The target is the stability determinant domain-containing protein from Pseudoxanthomas.

Target sequence: MIRLFLDSEWANDALRELVSLALVSEDGEHVFYAERDPLPGMPSSFVRESVYPLLDRGEAAMKDSAMTHALRSFLEPLGDCEVFADAPLDFSMLSRVWKGRDRTSPEPPFRTRLAREGNLMPSVERYFELNPDHRALRHHALVDAMALRSAWIVENYSLDGDVGSATSYDPCYDEWLLAKVGAARADPRSSIPHETVMEKLRKRLEAMKAERDDH

Starting minibinder: MTPREERRRANRFVDRVVARTNRAAVEHRLNSQQTADLLLDSVEPHAGDYPLSDGDIALMLLVVDRFQ

In silico complex, binder last:
């Protein structure tokens, strides 16, 4: 079963017309993003000011029938899916796009689960605090789906047991880890404030990304 | 290798690093400085092998942030 992270935007709470829809898989391999074309004509002031300016348009903009076709082409090869979102209306939007205009539609290959239960919302907020460039794009459905994915990974990978099937026992890693912990304990450096640690880490990771991209 | 296959390998690498770093930081009660050093030591030897995305960096920052 593949886990997907869903976000959608809708124009206002009265008519709830879809603006955009995004899905991203747990492993990051599968990404769906679509925007409704034409856009709803009566967005709320929030949607007009905070959502519409961030839309990609172009190739992402789809008529309703094309969006249904694209969504089905995305989901059907994945098999059974579990879809996480932070609002029930996101699931309604997904189901509307899946069904399209059909009188009888194929059975959807997904089950739904609310992700806002537990501690995910604090992790989503911290994701945007740590990533100003992504925060500037907040309320873009794909950006928000990626934030939800990252928050879910952190909260679920923190368990001491079977942290997803992604990790397994490795005696070479254990030896390497013990050496690193030992070196850290022997390090005489003064403690660095957490915010300084985070800024240095970001700069180093960005430099590694930039060095590879230059080749 | 296709760009999709390269991205897939990079995603698996990042997910493994994040999971192992988080587990180690919990098990050994590492602070954020120690956790960041462990993460970097896990990533740096492989920096040429896998393309990091801005999303990968964002996830790594979020993981280390937990260990203030």
């Amino acid at each position: 079963m593949i886990r997907l992270f869903l976000d959608s935007e809708w124009a206002n709470d009265a008519l709830r017309e879809l603006v955009s829809l995004a899905l991203v898989s747990e492993d990051g391999e599968h990404v769906f993003y679509a925007e409704r074309d034409p856009l709803p004509g009566m967005p709320s002031s929030f949607v007009r000011e905070s959502v519409y300016p961030l839309l990609d348009r172009g190739e992402a903009a789809m008529k309703d029938s094309a969006m249904t076709h694209a969504l089905r082409s995305f989901l059907e090869p994945l098999g059974d899916c579990e879809v996480f979102a932070d609002a029930p209306l996101d699931f309604s939007m997904l189901s509307r796009v899946w069904k399209g205009r059909d009188r009888t539609s194929p059975e959807p290959p997904f089950r739904t689960r609310l992700a806002r239960e537990g501690n995910l919302m604090p992790s989503v907020e911290r994701y945007f605090e740590l990533n100003p460039d992504h925060r500037a794009l907040r309320h873009h459905a794909l950006v928000d789906a990626m934030a939800l994915r990252s928050a879910w990974i952190v909260e679920n990978y923190s368990l001491d047991g079977d942290v997803g099937s992604a990790t397994s026992y490795d005696p070479c890693y254990d030896e390497w880890l013990l050496a690193k912990v030992g070196a850290a304990r022997a390090d005489p450096r003064s403690s660095i404030p957490h915010e300084t640690v985070m800024e240095k880490l970001r700069k180093r990771l960005e430099a590694m990304k930039a060095e590879r991209d230059d080749h | 290798m296709t760009p999709r296959e390269e991205r897939r390998r990079a995603n698996r690498f990042v997910d493994r690093v994040v999971a192992r770093t988080n587990r180690a930081a919990v098990e050994h009660r590492l602070n954020s400085q120690q956790t960041a050093d462990l993460l970097l030591d896990s990533v740096e030897p492989h920096a040429g092998d896998y393309p990091l995305s801005d999303g990968d960096i964002a996830l790594m920052l979020l993981v280390v942030d937990r260990f203030q």

All structures and outcomes here are computed predictions, untested by experiment.

## Trial 1: S42H and D54G

The predicted verdict on S42H with D54G is greatly improved binding. In binder helix 2, S42 only grazes target W176, whereas histidine rests against that ring and hydrogen-bonds to target Y173. In helix 3, G54 gives up a salt bridge to target K209. The aromatic contacts may explain the gain, but neither replacement is tested alone. Both enter the working design.

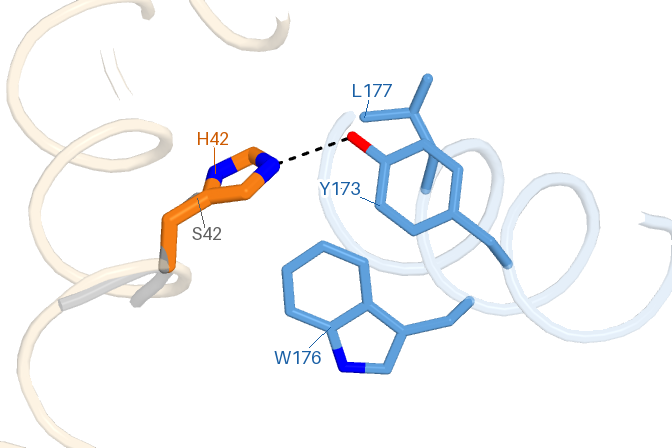
S42H beside target Y173, W176 and L177, with the old side chain gray, the new one orange and target residues blue. Here and below, any dashes link polar atoms that lie close in one sampled model; some don't hold up in repeat predictions, and the text doesn't count them.

## Trial 2: L38Y and L39H

L38Y with L39H sharply weakens predicted binding. These helix 2 leucines lie against target L177 and L205, respectively, and more polar rings may fit those nonpolar surfaces poorly. The variant cannot be placed reliably, so its contacts are unknown.

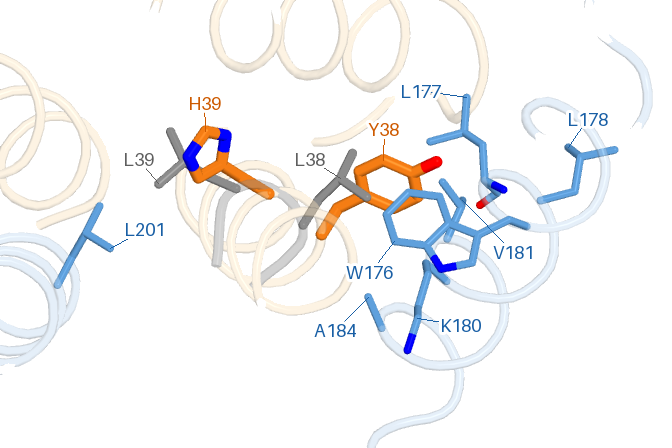
L38Y and L39H laid onto the earlier pose, near target W176, L177, V181 and L201.

## Trial 3: Q33T and R66E

Introducing Q33T and R66E is expected to lower binding. Binder Q33 touches target I192 and V197; the shorter threonine meets target S190 instead. Binder R66 lies against target V154, whereas glutamate sits near target E129, where repulsion is plausible. The binder shifts, and neither replacement is kept.

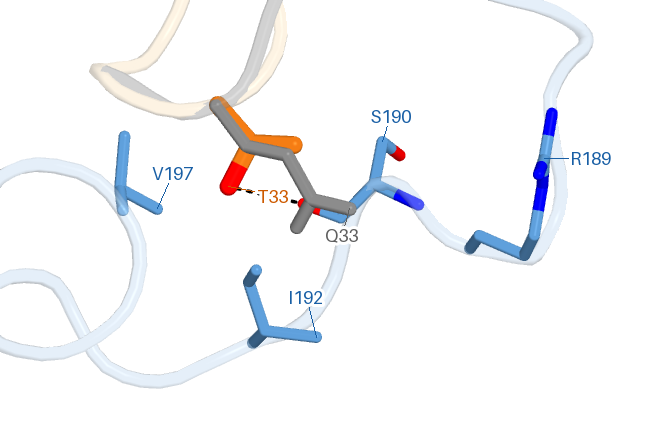
Q33T near target R189, S190, I192 and V197, with the old binder laid onto the new pose.

## Trial 4: L39K and L59R

Introduced into this binder, L39K and L59R are a large setback for predicted binding. Binder L39 contacts target L205, while lysine only brushes target L201. Binder L59 covers target S150 and I153, while arginine finds no lasting partner. Long, charged side chains probably suit one or both sites poorly, and the binder moves.

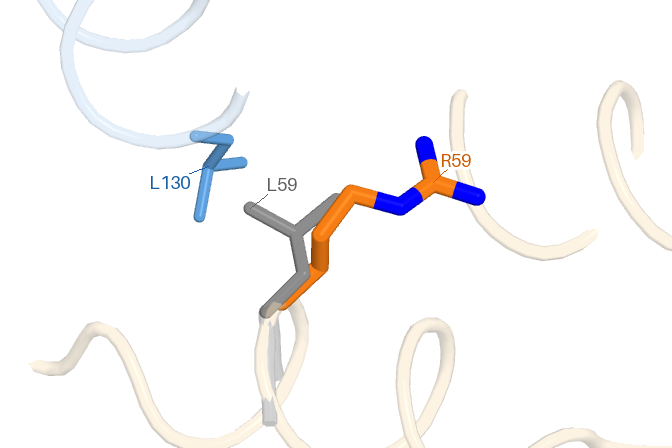
L59R and target L130, with the old binder laid onto the new pose.

## Trial 5: L59K and D65S

The computed verdict on L59K with D65S is reduced binding. Like arginine, lysine at binder position 59 makes no stable contact. Binder D65 forms a salt bridge with target R126 and a hydrogen bond with target H194; serine loses both and touches only target M198. The pose changes, and either replacement could be responsible.

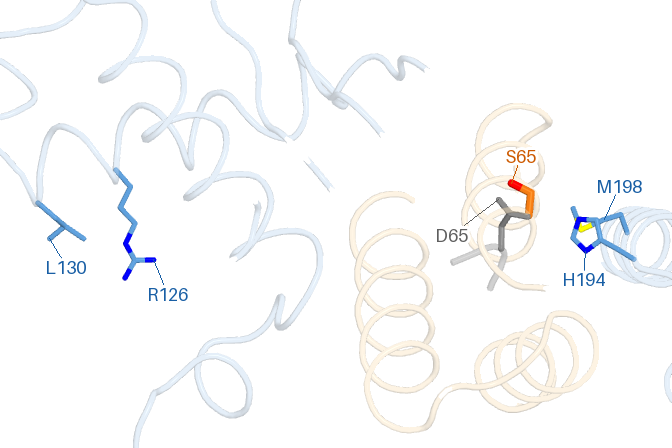
D65S among target R126, L130, H194 and M198.

## Trial 6: S32Y and G54Y

S32Y with G54Y weakens modelled binding. Binder Y32 trades serine's hydrogen bond to target H194 for one to the backbone of target I192, and spreads over target P193 and V197. Binder Y54 leans on target E206 and K209, where glycine makes little contact. These added contacts do not explain the decline.

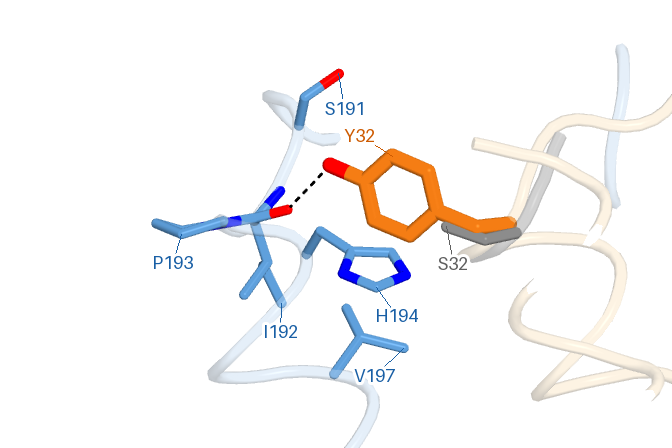
S32Y beside target I192, P193, H194 and V197.

## Trial 7: H42Q and L62S

Introducing H42Q and L62S is predicted to lower binding greatly. Binder Q42 still touches target W176 but loses the hydrogen bond to target Y173. Binder L62 nestles among target R126, Y127, S150 and V154, and serine holds none of them. The binder shifts; lost hydrophobic packing is a likely cause, though H42Q may contribute.

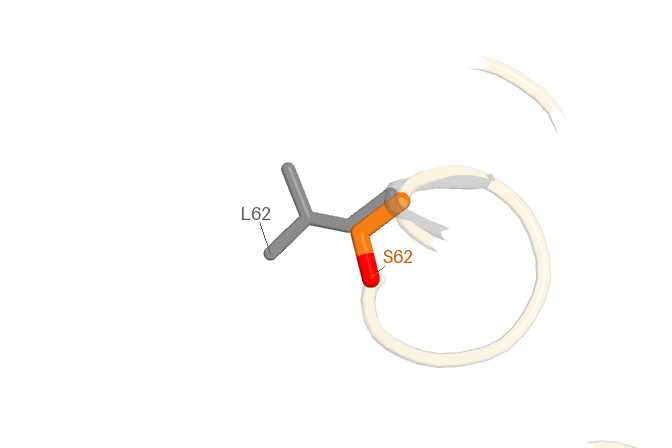
L62S, with the old binder laid onto the new pose.

## Trial 8: D37E and P51D

Introduced together, D37E and P51D are an improvement for predicted binding. Binder E37 keeps the salt bridge to target R189, and its extra length may help it avoid target D187, which lies close to the original aspartate. In the loop before helix 3, P51 hardly reaches target R212, while D51 forms a salt bridge with it, despite nearby target D213. Either could help, and both join the working design.

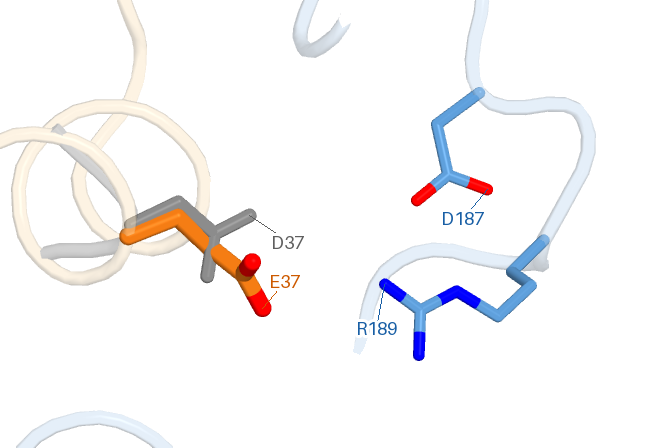
D37E with target D187 and R189.

## Trial 9: L59H

The modelled verdict on L59H is improved binding. Histidine preserves leucine's contacts with target S150 and I153 and adds a hydrogen bond to S150. A compact, largely neutral ring seems to suit this partly polar patch, where arginine and lysine fail to settle. Elsewhere, the backbone of binder G54 gains a hydrogen bond to target N131. L59H is carried forward.

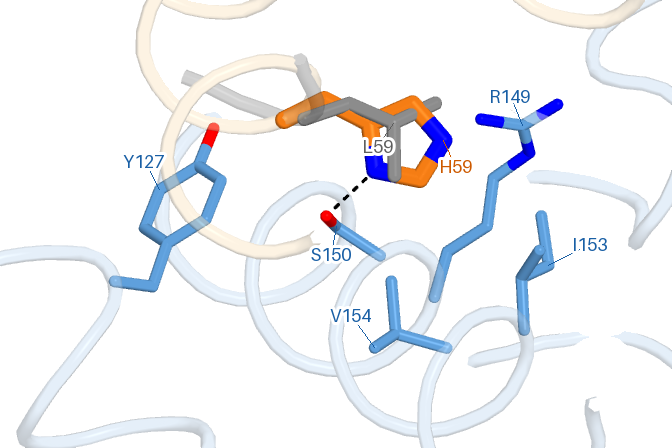
L59H among target Y127, R149, S150, I153 and V154.

## Trial 10: L52Y

L52Y greatly weakens predicted binding. In the binder's loop, leucine only skims target K209, while tyrosine lies along it and hydrogen-bonds to the target backbone at L205 and K209. However, helix 1 loses contacts with target D27, Y157 and L159, suggesting that the local gain costs a better fit elsewhere.

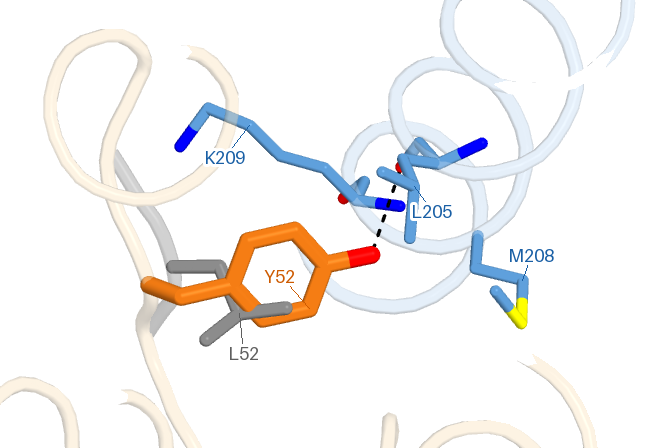
L52Y near target L205, M208 and K209, with the old binder laid onto the new pose.

## Trial 11: R12E

Introducing R12E is expected to lower binding substantially. In helix 1, R12 forms a salt bridge with target E29. Glutamate puts a negative charge beside that same residue, so attraction turning to repulsion is the likely explanation.

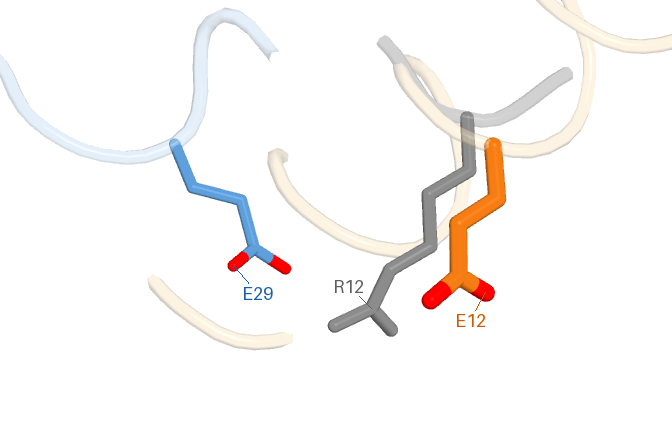
R12E beside target E29.

## Trial 12: R23L and R66H

Introduced into the working design, R23L and R66H are a major setback for computed binding. Binder L23 gains contact with target L159, where arginine scarcely meets the target. Binder H66 retains target V154 but loses arginine's contacts with target Y157 and L159, including a hydrogen bond to the Y157 backbone. Shorter reach may matter, although the pair cannot be separated.

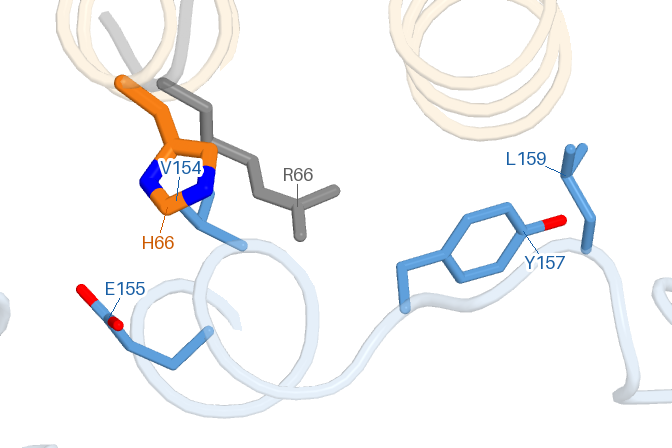
R66H near target V154, E155, Y157 and L159.

## Trial 13: S32N and A58T

The predicted verdict on S32N with A58T is much reduced binding. Binder N32 keeps serine's hydrogen bond to target H194 and also touches target V197. Binder T58 keeps alanine's contact with target Y127, adds target L130 and hydrogen-bonds to target N131. These gains do not explain the result; the loss of binder G54's bond to N131 and of some helix 1 packing might.

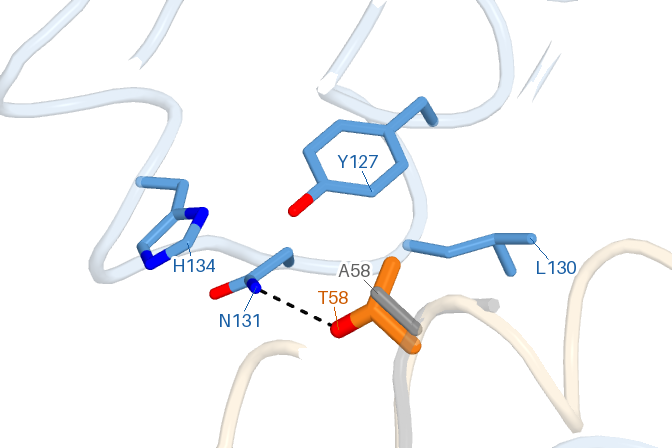
A58T among target Y127, L130, N131 and H134.

## Trial 14: G54D and H59L

G54D with H59L, restoring two starting residues, weakens predicted binding. Binder D54 loses glycine's backbone bond to target N131 and sits near the like charge of target D133. Binder L59 cannot form histidine's hydrogen bond to target S150. Trial 9 already favors histidine, so the cost of D54 itself remains uncertain.

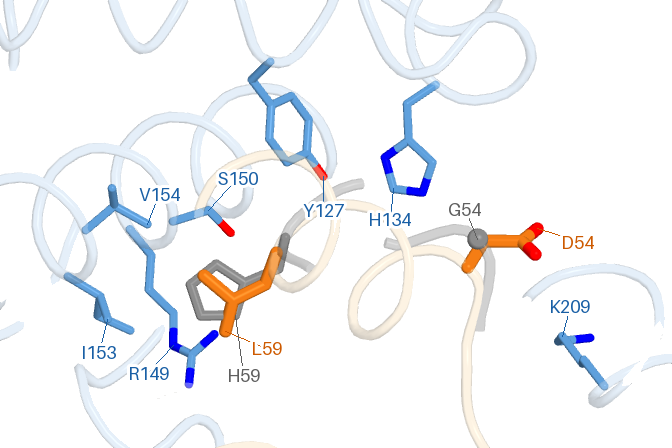
H59L and G54D with target Y127, H134, S150, I153 and K209.

## Trial 15: V26L

Introducing V26L is predicted to lower binding sharply. Binder V26 rests against target L159, but the larger leucine finds no consistent contact, and binder V18 and N22 lose target Y157. Even a conservative replacement can apparently unsettle the fit of helix 1.

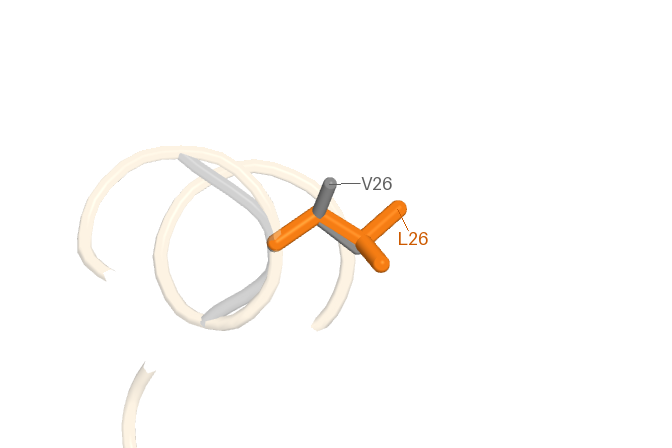
V26L, with the old binder laid onto the new pose.

## Trial 16: N11Q and D65T

Introduced together, N11Q and D65T are a severe setback for modelled binding. Binder N11 hydrogen-bonds to the backbone of target D27, and binder D65 pairs with target R126. Threonine lacks the charge for that salt bridge, but the variant has no trustworthy placement, so the cause stays open.

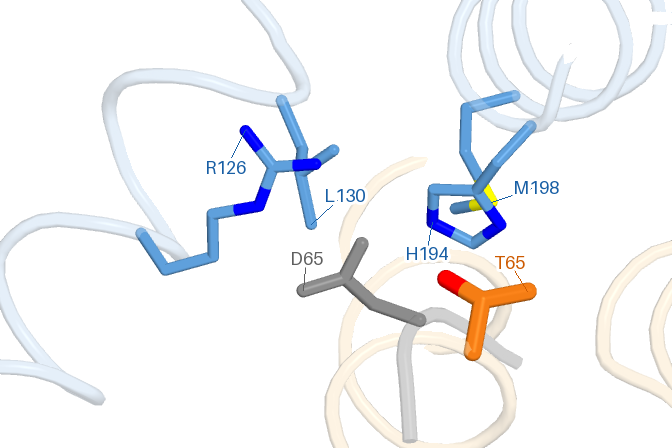
D65T laid onto the earlier pose, near target R126, L130, H194 and M198.

## The resulting design

The best design is the working design from trial 9, carrying D37E, S42H, P51D, D54G and L59H. It is predicted to bind far better than the start, with a confidently modelled interface.

Final sequence: MTPREERRRANRFVDRVVARTNRAAVEHRLNSQQTAELLLDHVEPHAGDYDLSGGDIAHMLLVVDRFQ

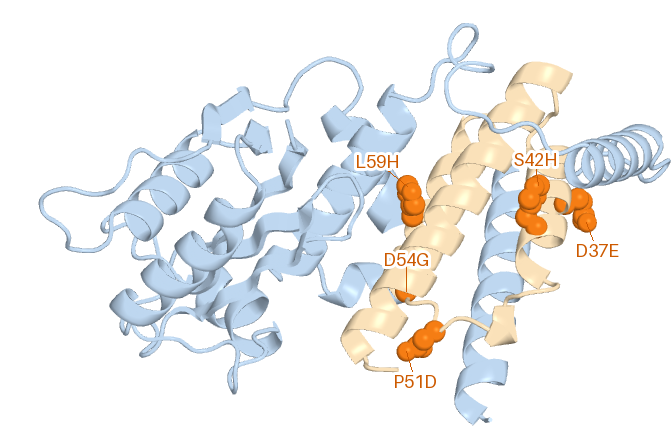
The whole final complex, with the target pale blue, the binder pale orange and side chains that differ from the start as orange spheres.

## What the target wants

The predictions favor a nonpolar core in helices 2 and 3. Binder L39, L40, I57, M60, L61 and V64 cover the target helix bearing M198, L201 and L205, while binder L38 meets target L177 and binder L62 meets target Y127 and V154. Beside this core, they favor histidines that both pack and hydrogen-bond: binder H59 at target S150, the only gain shown in isolation, and binder H42 at target Y173 and W176.

Around the edges, the favored design matches charges, pairing binder R12, E37, D51 and D65 with target E29, R189, R212 and R126, respectively. It also keeps a long arginine at binder position 66 and small residues at 32, 54 and 58, although that evidence comes from paired replacements.

The predictions argue directly against an acid at binder position 12, leucine at 26 and tyrosine at 52. Less directly, they disfavor polar substitutes for binder L38, L39 and L62, long positive side chains at 59, and removing the charge at 65. They favor preserving the fit of all three helices over adding contacts at any one site.